Point mutations in an antibody Fv designed against a GIY-YIG domain-containing protein

The target was a bacterial GIY-YIG domain-containing protein, possibly a single domain of it: MNKKSIQLDWKGYFEYTDGNVQKYAPTKAGVYKIGIKQKDEKLAVRYVGQANDLDRRLKEHLDLDNEPNECLVERLRKYHAEFSFAEVSTQSDRDGAEKALYDFYKPACNDADTIPNGPDIEINPR

The starting binder was an antibody Fv: VH: EVQLVQSGAEVKKPGASVKVSCKASGYTFTNHFMHWVRQAPGQGLEWMGRISSSYGETNYAQKFQGRVTMTRDTSISTAYMELSRLRSDDTAVYYCARGILNYWGQGTLVTVSS VL: QSVLTQPPSVSEAPRQRVTISCSGSSSNIGKSQVHWYQQLPGKAPKLLIYYDSRRFAGVSDRFSGSKSGTSASLAISGLQSEDEADYYCAAVDRSLREVVFGGGTKLTVL

The predicted pose of the binder on its target:
Amino acid sequence: MNKKSIQLDWKGYFEYTDGNVQKYAPTKAGVYKIGIKQKDEKLAVRYVGQANDLDRRLKEHLDLDNEPNECLVERLRKYHAEFSFAEVSTQSDRDGAEKALYDFYKPACNDADTIPNGPDIEINPR
Amino acid sequence: EVQLVQSGAEVKKPGASVKVSCKASGYTFTNHFMHWVRQAPGQGLEWMGRISSSYGETNYAQKFQGRVTMTRDTSISTAYMELSRLRSDDTAVYYCARGILNYWGQGTLVTVSS
Amino acid sequence: QSVLTQPPSVSEAPRQRVTISCSGSSSNIGKSQVHWYQQLPGKAPKLLIYYDSRRFAGVSDRFSGSKSGTSASLAISGLQSEDEADYYCAAVDRSLREVVFGGGTKLTVL
């Protein structure tokens, strides 16, 4: 039996601001990455996630007084951040994709205990 | 295994203060906010505030602003909540809870009686 | 007077299905993720559902969560006597800048 494979259509990276989220992120379901720009211009992915509404979820993280992830709050206050996302319509595929992204990047700000037990799927992480 | 272990039950008189501790283990203490939630006997859950474990910045529920102080000691992975000018209606079980409130301490009963 | 409104109690027969509602506003459920907690008698609350519909580790697939607009719902299928507990919804209220809870729902399995 072949392992399911999904080719994600990544958009971004965009500077992580309310304006850019409003402009670029759709009100569609998908997965996303939040990266911190390093001195060598490379991004280090610090958080991965999924949402039923990418625009709303990405805006929620920018409301730092209300953001529950302290590691993410610290990064977003201190550093230049960018975001990237891909639409994924089904919950099962989003669970699998989020799990695959977590396994690939091992982002410092993700709580391993909140990563879904999604299907074992293959994706293009970038 | 994530564990949050709180200090023991306390009995206080009105006007006093109480300080409850919450010792964390099994995770990186400075990566997660610590919240405090209380529950009066027979009542629901009431959020009191949170503290950044890394920086010590606090966000208190308006109801407790001016009476609650939350602190932490990162060297021993311990958070503290102090409630001052206690009243009888502060009698409750006080919980610490981490992050999205995904892990909870066992609770600390504080009884305020004259 | 909780910010989120839940029915005070619900009851249903074993092996049946029950839903528990959680009604809020555009400043909380409408703009924030909803979490659900189970509290067994004499115990601390424990997380069941987070991010509107995600089951936490070790939680039976008999539990499911959903959200629509400013309301959320917890469903429990195949009811068992050990499901008797208080259930709370929670969300961030972005106007108050606080975590808000529902008043709690006592589930009885008859």

Binder residues carry the prefix H: (heavy chain) or L: (light chain), and target residues have none. Numbering is sequential along each chain. All structures and binding effects described here were computed, not measured.

The site was rich in charged residues. The heavy chain faced the loop around P68, the helix carrying E70, E74 and R77, and the loop bearing D111 and D113. The light chain lay against the helix containing R56, R57 and E60, the loop from D63 to N66, and a patch around Q50, E98 and T114. Each mutant was compared with its parent, the best design up to that point.

The first mutation, H:R98N, replaced a CDR-H3 arginine that formed a salt bridge with D111. It was predicted to be strongly destabilizing for binding and was rejected. The mutant could not be placed reliably on the target. Asparagine is shorter and uncharged, so the loss of the ion pair was a likely cause.

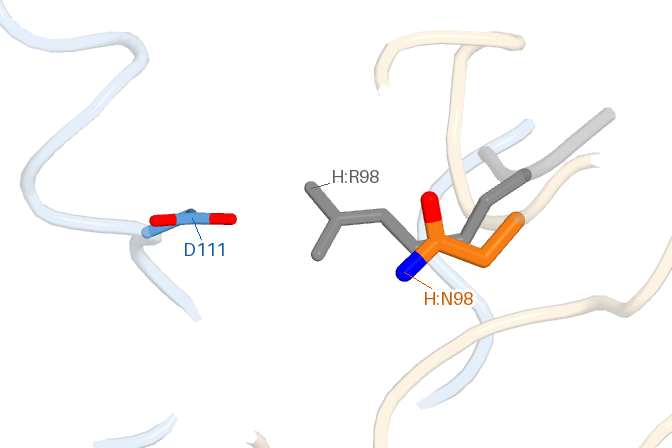
H:R98N beside D111, with the old side chain in gray, the new one in orange and the target in blue. These views use one predicted model apiece and draw its polar contacts as dashes; the discussion ignores those that don't recur across predictions.

L:D93M changed a CDR-L3 aspartate that only grazed N66. The modelled complex was far weaker than the parent's, and the mutation was dropped. No dependable binding geometry emerged. So marginal a contact did not explain the loss, although the aspartate may have helped to shape its own loop.

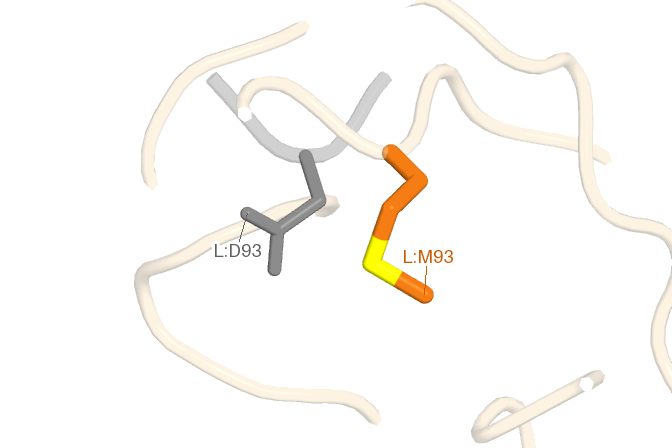
L:D93M, with no target residue near enough to be drawn.

L:S53N altered a CDR-L2 serine in faint contact with Q91. This mutant was predicted to grip the target about as well as the parent, which was retained. The asparagine also just brushed Q91, and L:Q33 lost its packing against R57. The position seemed to have room for either small polar residue.

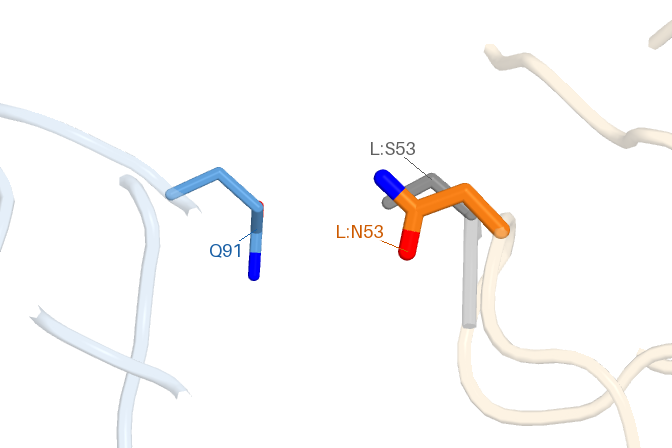
L:S53N and the target's Q91.

L:Q33S shortened a CDR-L1 glutamine that packed against R57. The mutant was predicted to hold the target more tightly and became the parent. The serine hydrogen-bonded to R56 and E60, and its backbone also bonded to E60. Nearby, the L:K31 backbone gained a hydrogen bond to R56, and L:Y51 gained one to R57. H:R50 picked up packing on N66, while L:R54 lost its packing on P116 and L:R94 its packing on N66. The smaller side chain probably let the light chain settle closer to the helix.

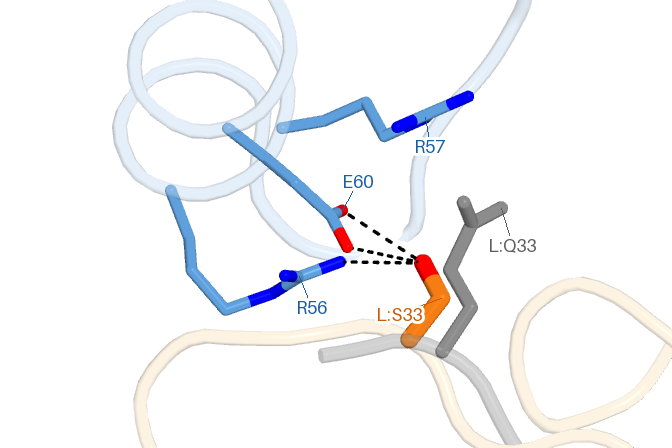
L:Q33S with R56, R57 and E60.

L:R54Q replaced a CDR-L2 arginine that packed on Q50, formed a salt bridge with E98 and hydrogen-bonded to the T114 backbone. In the computed comparison this mutant outbound the parent, and it was carried forward. The glutamine kept the packing on Q50 and hydrogen-bonded to E98, but the bond to T114 was gone. L:S53 gained a hydrogen bond to Q91. A shorter, neutral hydrogen-bond donor apparently suited this patch, where the positive charge was dispensable.

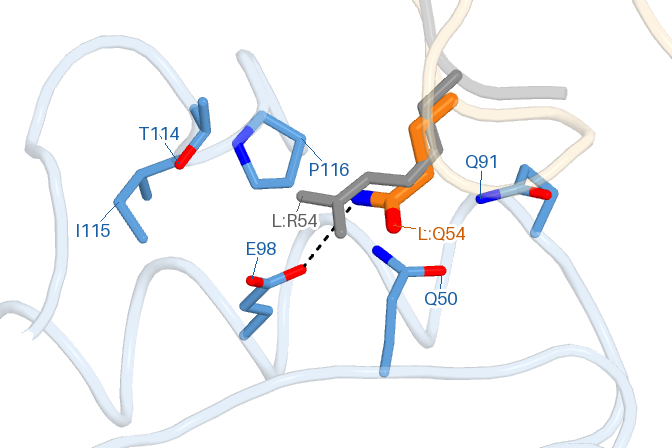
L:R54Q among Q50, Q91, E98, T114, I115 and P116.

L:D52G removed a CDR-L2 aspartate that formed a salt bridge with R56. The prediction was a large loss of binding, so the aspartate stayed. The way this mutant sat on the target remained uncertain. Glycine left R56 without its acidic partner and may also have loosened the loop.

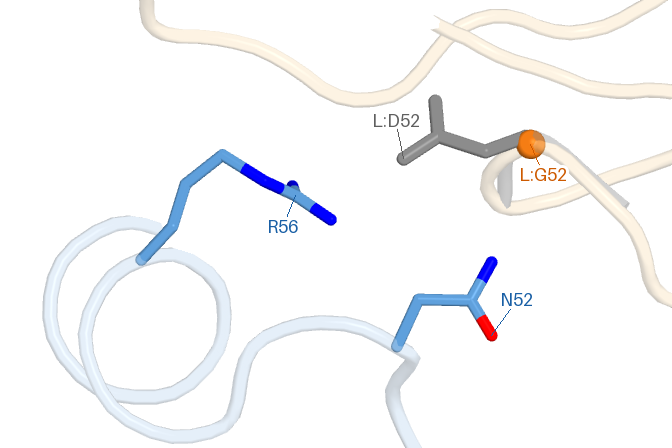
L:D52G near N52 and R56 of the target.

L:Y50R changed a framework tyrosine that packed on T114 and hydrogen-bonded to its backbone. It was computed to be destabilizing for binding and was not kept. The arginine preserved the hydrogen bond but not the packing. In the heavy chain, new contacts joined H:V2 and H:R98 to D113, and H:H32 hydrogen-bonded to D111. Lost were the H:N102 bond to D111, the H:F33 backbone bond to E70 and the H:R50 packing on N66. The aromatic ring probably helped to seat the Fv in a way that a flexible side chain could not.

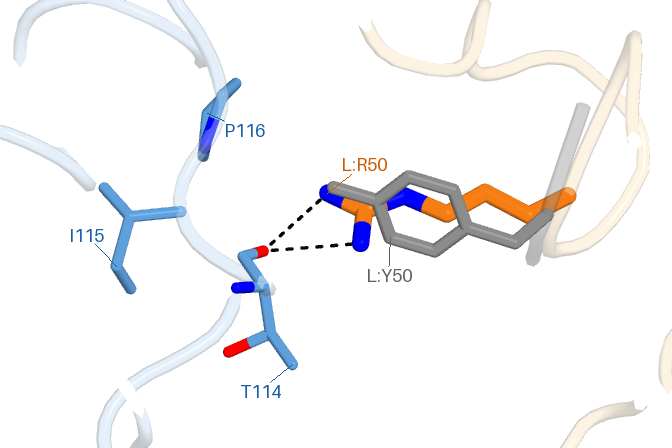
L:Y50R against T114, I115 and P116.

H:S52N enlarged a CDR-H2 serine that hydrogen-bonded to E70. The resulting complex was predicted to be much less tight than the parent's, and the mutant was discarded. The asparagine still bonded to E70 and also packed on it. However, H:F33 traded packing on V73 for E67, and H:R50 lost both its packing on N66 and its bond to the E67 backbone. The extra bulk seemed to displace neighbouring contacts.

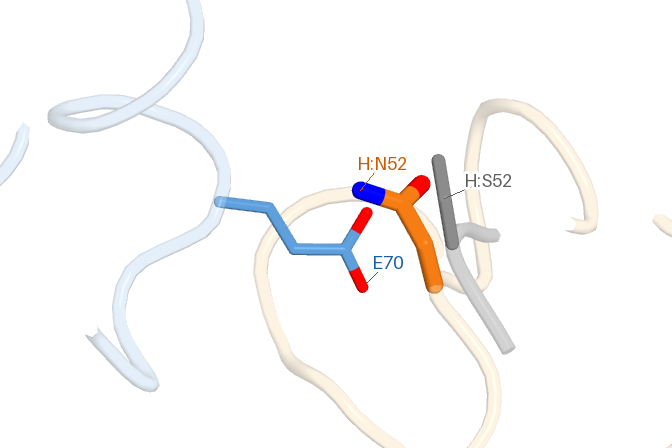
H:S52N next to E70.

L:S33E replaced the serine that hydrogen-bonded to R56 and E60. This mutant was expected to grip the target far worse, and the parent stood. Modelling gave no trustworthy arrangement of the complex. Although glutamate could in principle pair with R56 or R57, it probably restored the bulk of the original glutamine while bringing a like charge close to E60.

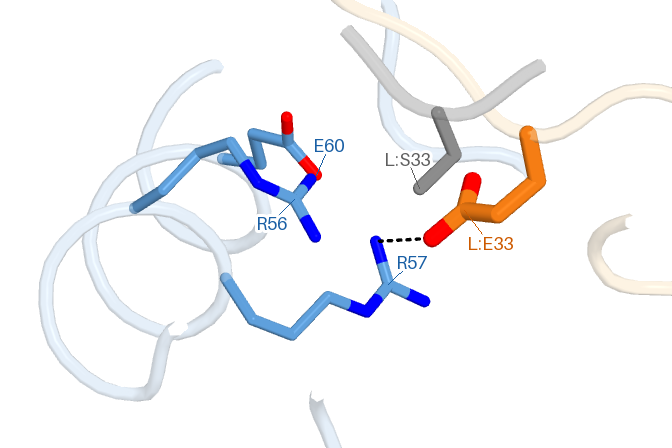
L:S33E with R56, R57 and E60.

H:N102R changed a CDR-H3 asparagine that hydrogen-bonded to D111. The target was predicted to be held much more weakly, and the mutation was rejected. The arginine packed on T114 instead of pairing with D111. H:V2, H:H32 and H:R98 gained the same contacts as with L:Y50R, while H:F33 lost contacts with E70 and V73, and H:R50 no longer packed on N66. Despite its complementary charge, arginine was probably too long for this position.

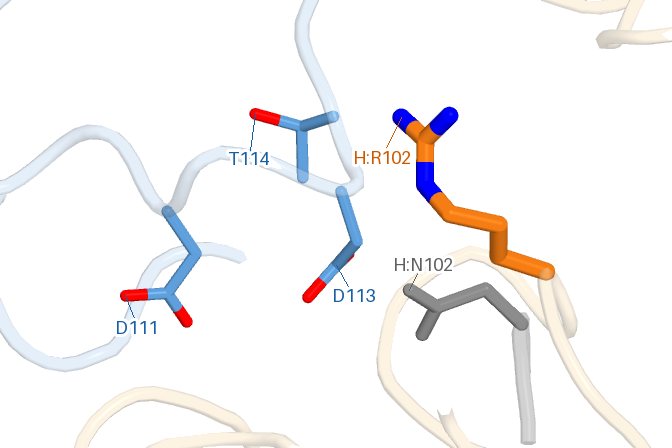
H:N102R with D111, D113 and T114.

L:R97S replaced a CDR-L3 arginine that packed on D65 and formed a salt bridge with it. With the serine in place, the binder was predicted to outperform the parent, and it became the new parent. The serine gave up D65 and hydrogen-bonded to N66. The ion pair may have been worth little, since exposed salt bridges compete with water and restrain a flexible side chain.

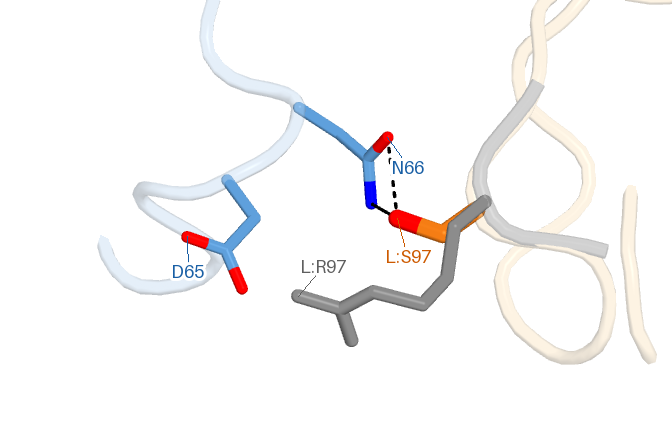
L:R97S beside D65 and N66.

H:R50N shortened a CDR-H2 arginine that hydrogen-bonded to the backbone of D65 and E67 and packed on N66. The computed effect on binding was a large loss, and the arginine was retained. The asparagine made no persistent contact with the target. H:S54 gained packing on E70, but H:F33 lost V73. Asparagine was probably too short to reach the loop's backbone carbonyls.

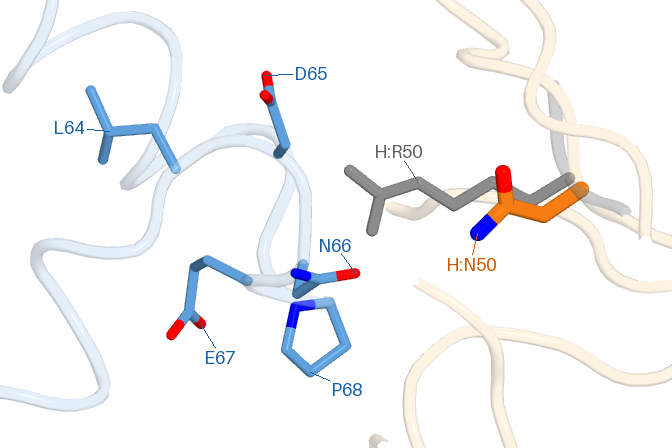
H:R50N facing the target loop from L64 to P68.

H:R50S put a serine in place of the same loop-binding arginine. It was predicted to destabilize binding severely and was set aside. The serine likewise had no stable hold on the target, H:F33 again lost V73, and L:S97 lost its bond to N66. Both substitutions suggested that this position needed the reach and hydrogen-bond donors of arginine.

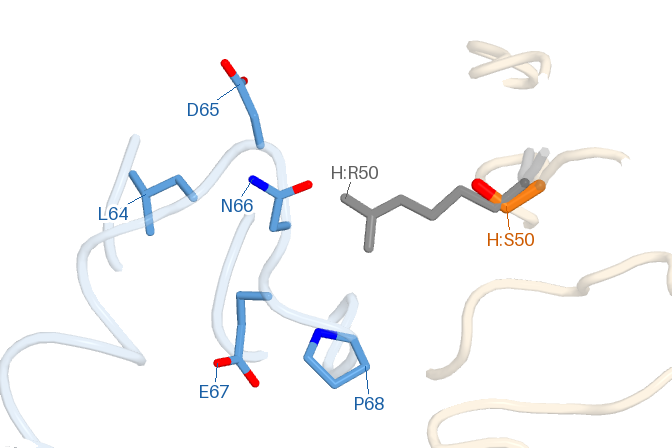
H:R50S and target residues L64 to P68.

L:S33Q put the original glutamine back in place of the serine bonded to R56 and E60, now alongside L:Q54 and L:S97. The modelled complex was far weaker than the parent's, so the serine remained. The glutamine packed on R57 and hydrogen-bonded to it, and L:R94 gained packing on E60. The serine's bonds disappeared, however, as did the L:K31 bond to R56 and the L:Y51 contacts with R57. Together with L:S33E, this suggested that longer side chains kept the light chain from fitting closely against the helix.

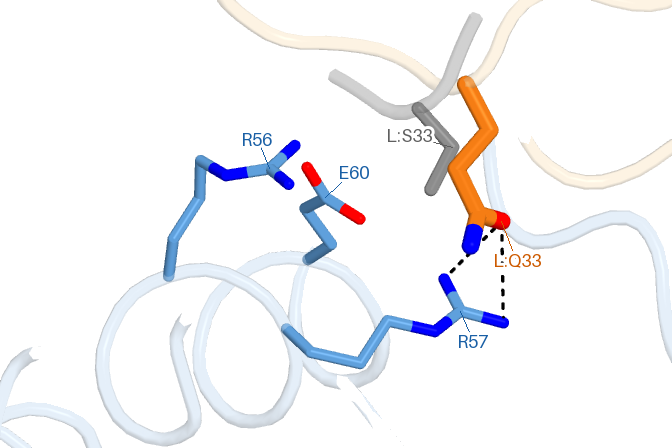
L:S33Q with R56, R57 and E60.

The best design overall carried L:Q33S, L:R54Q and L:R97S. Its interface was modelled with confidence, and it was predicted to bind far better than the starting Fv.

Its sequence was: VH: EVQLVQSGAEVKKPGASVKVSCKASGYTFTNHFMHWVRQAPGQGLEWMGRISSSYGETNYAQKFQGRVTMTRDTSISTAYMELSRLRSDDTAVYYCARGILNYWGQGTLVTVSS VL: QSVLTQPPSVSEAPRQRVTISCSGSSSNIGKSSVHWYQQLPGKAPKLLIYYDSQRFAGVSDRFSGSKSGTSASLAISGLQSEDEADYYCAAVDRSLSEVVFGGGTKLTVL

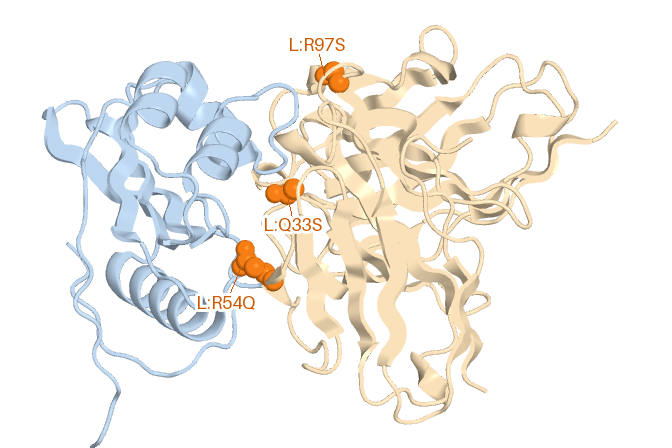
The whole final complex, with the target in pale blue, the binder in pale orange and the side chains that differ from the start as orange spheres.

For this target, the predictions favored long basic side chains at H:R98, opposite D111, and at H:R50, reaching the backbone of D65 and E67. They also favored an acid at L:D52, opposite R56, and an aromatic ring at L:Y50, against T114. Compact polar residues were preferred at L:S33 against R56 and E60, at H:S52 against E70, and at H:N102 against D111. Neutral hydrogen-bonding residues did better than arginine at L:Q54, facing E98, and at L:S97, facing N66. H:F33 on P68, E70 and V73, H:E57 on R77 and H:Y103 on D113 also contributed contacts, but were not varied.

The predictions argued against enlarging L:S33, H:S52 or H:N102, shortening H:R50 or H:R98, removing the acid at L:D52, and replacing L:D93 with methionine despite its slight contact. Side-chain size and reach appeared to be a better guide than charge complementarity alone.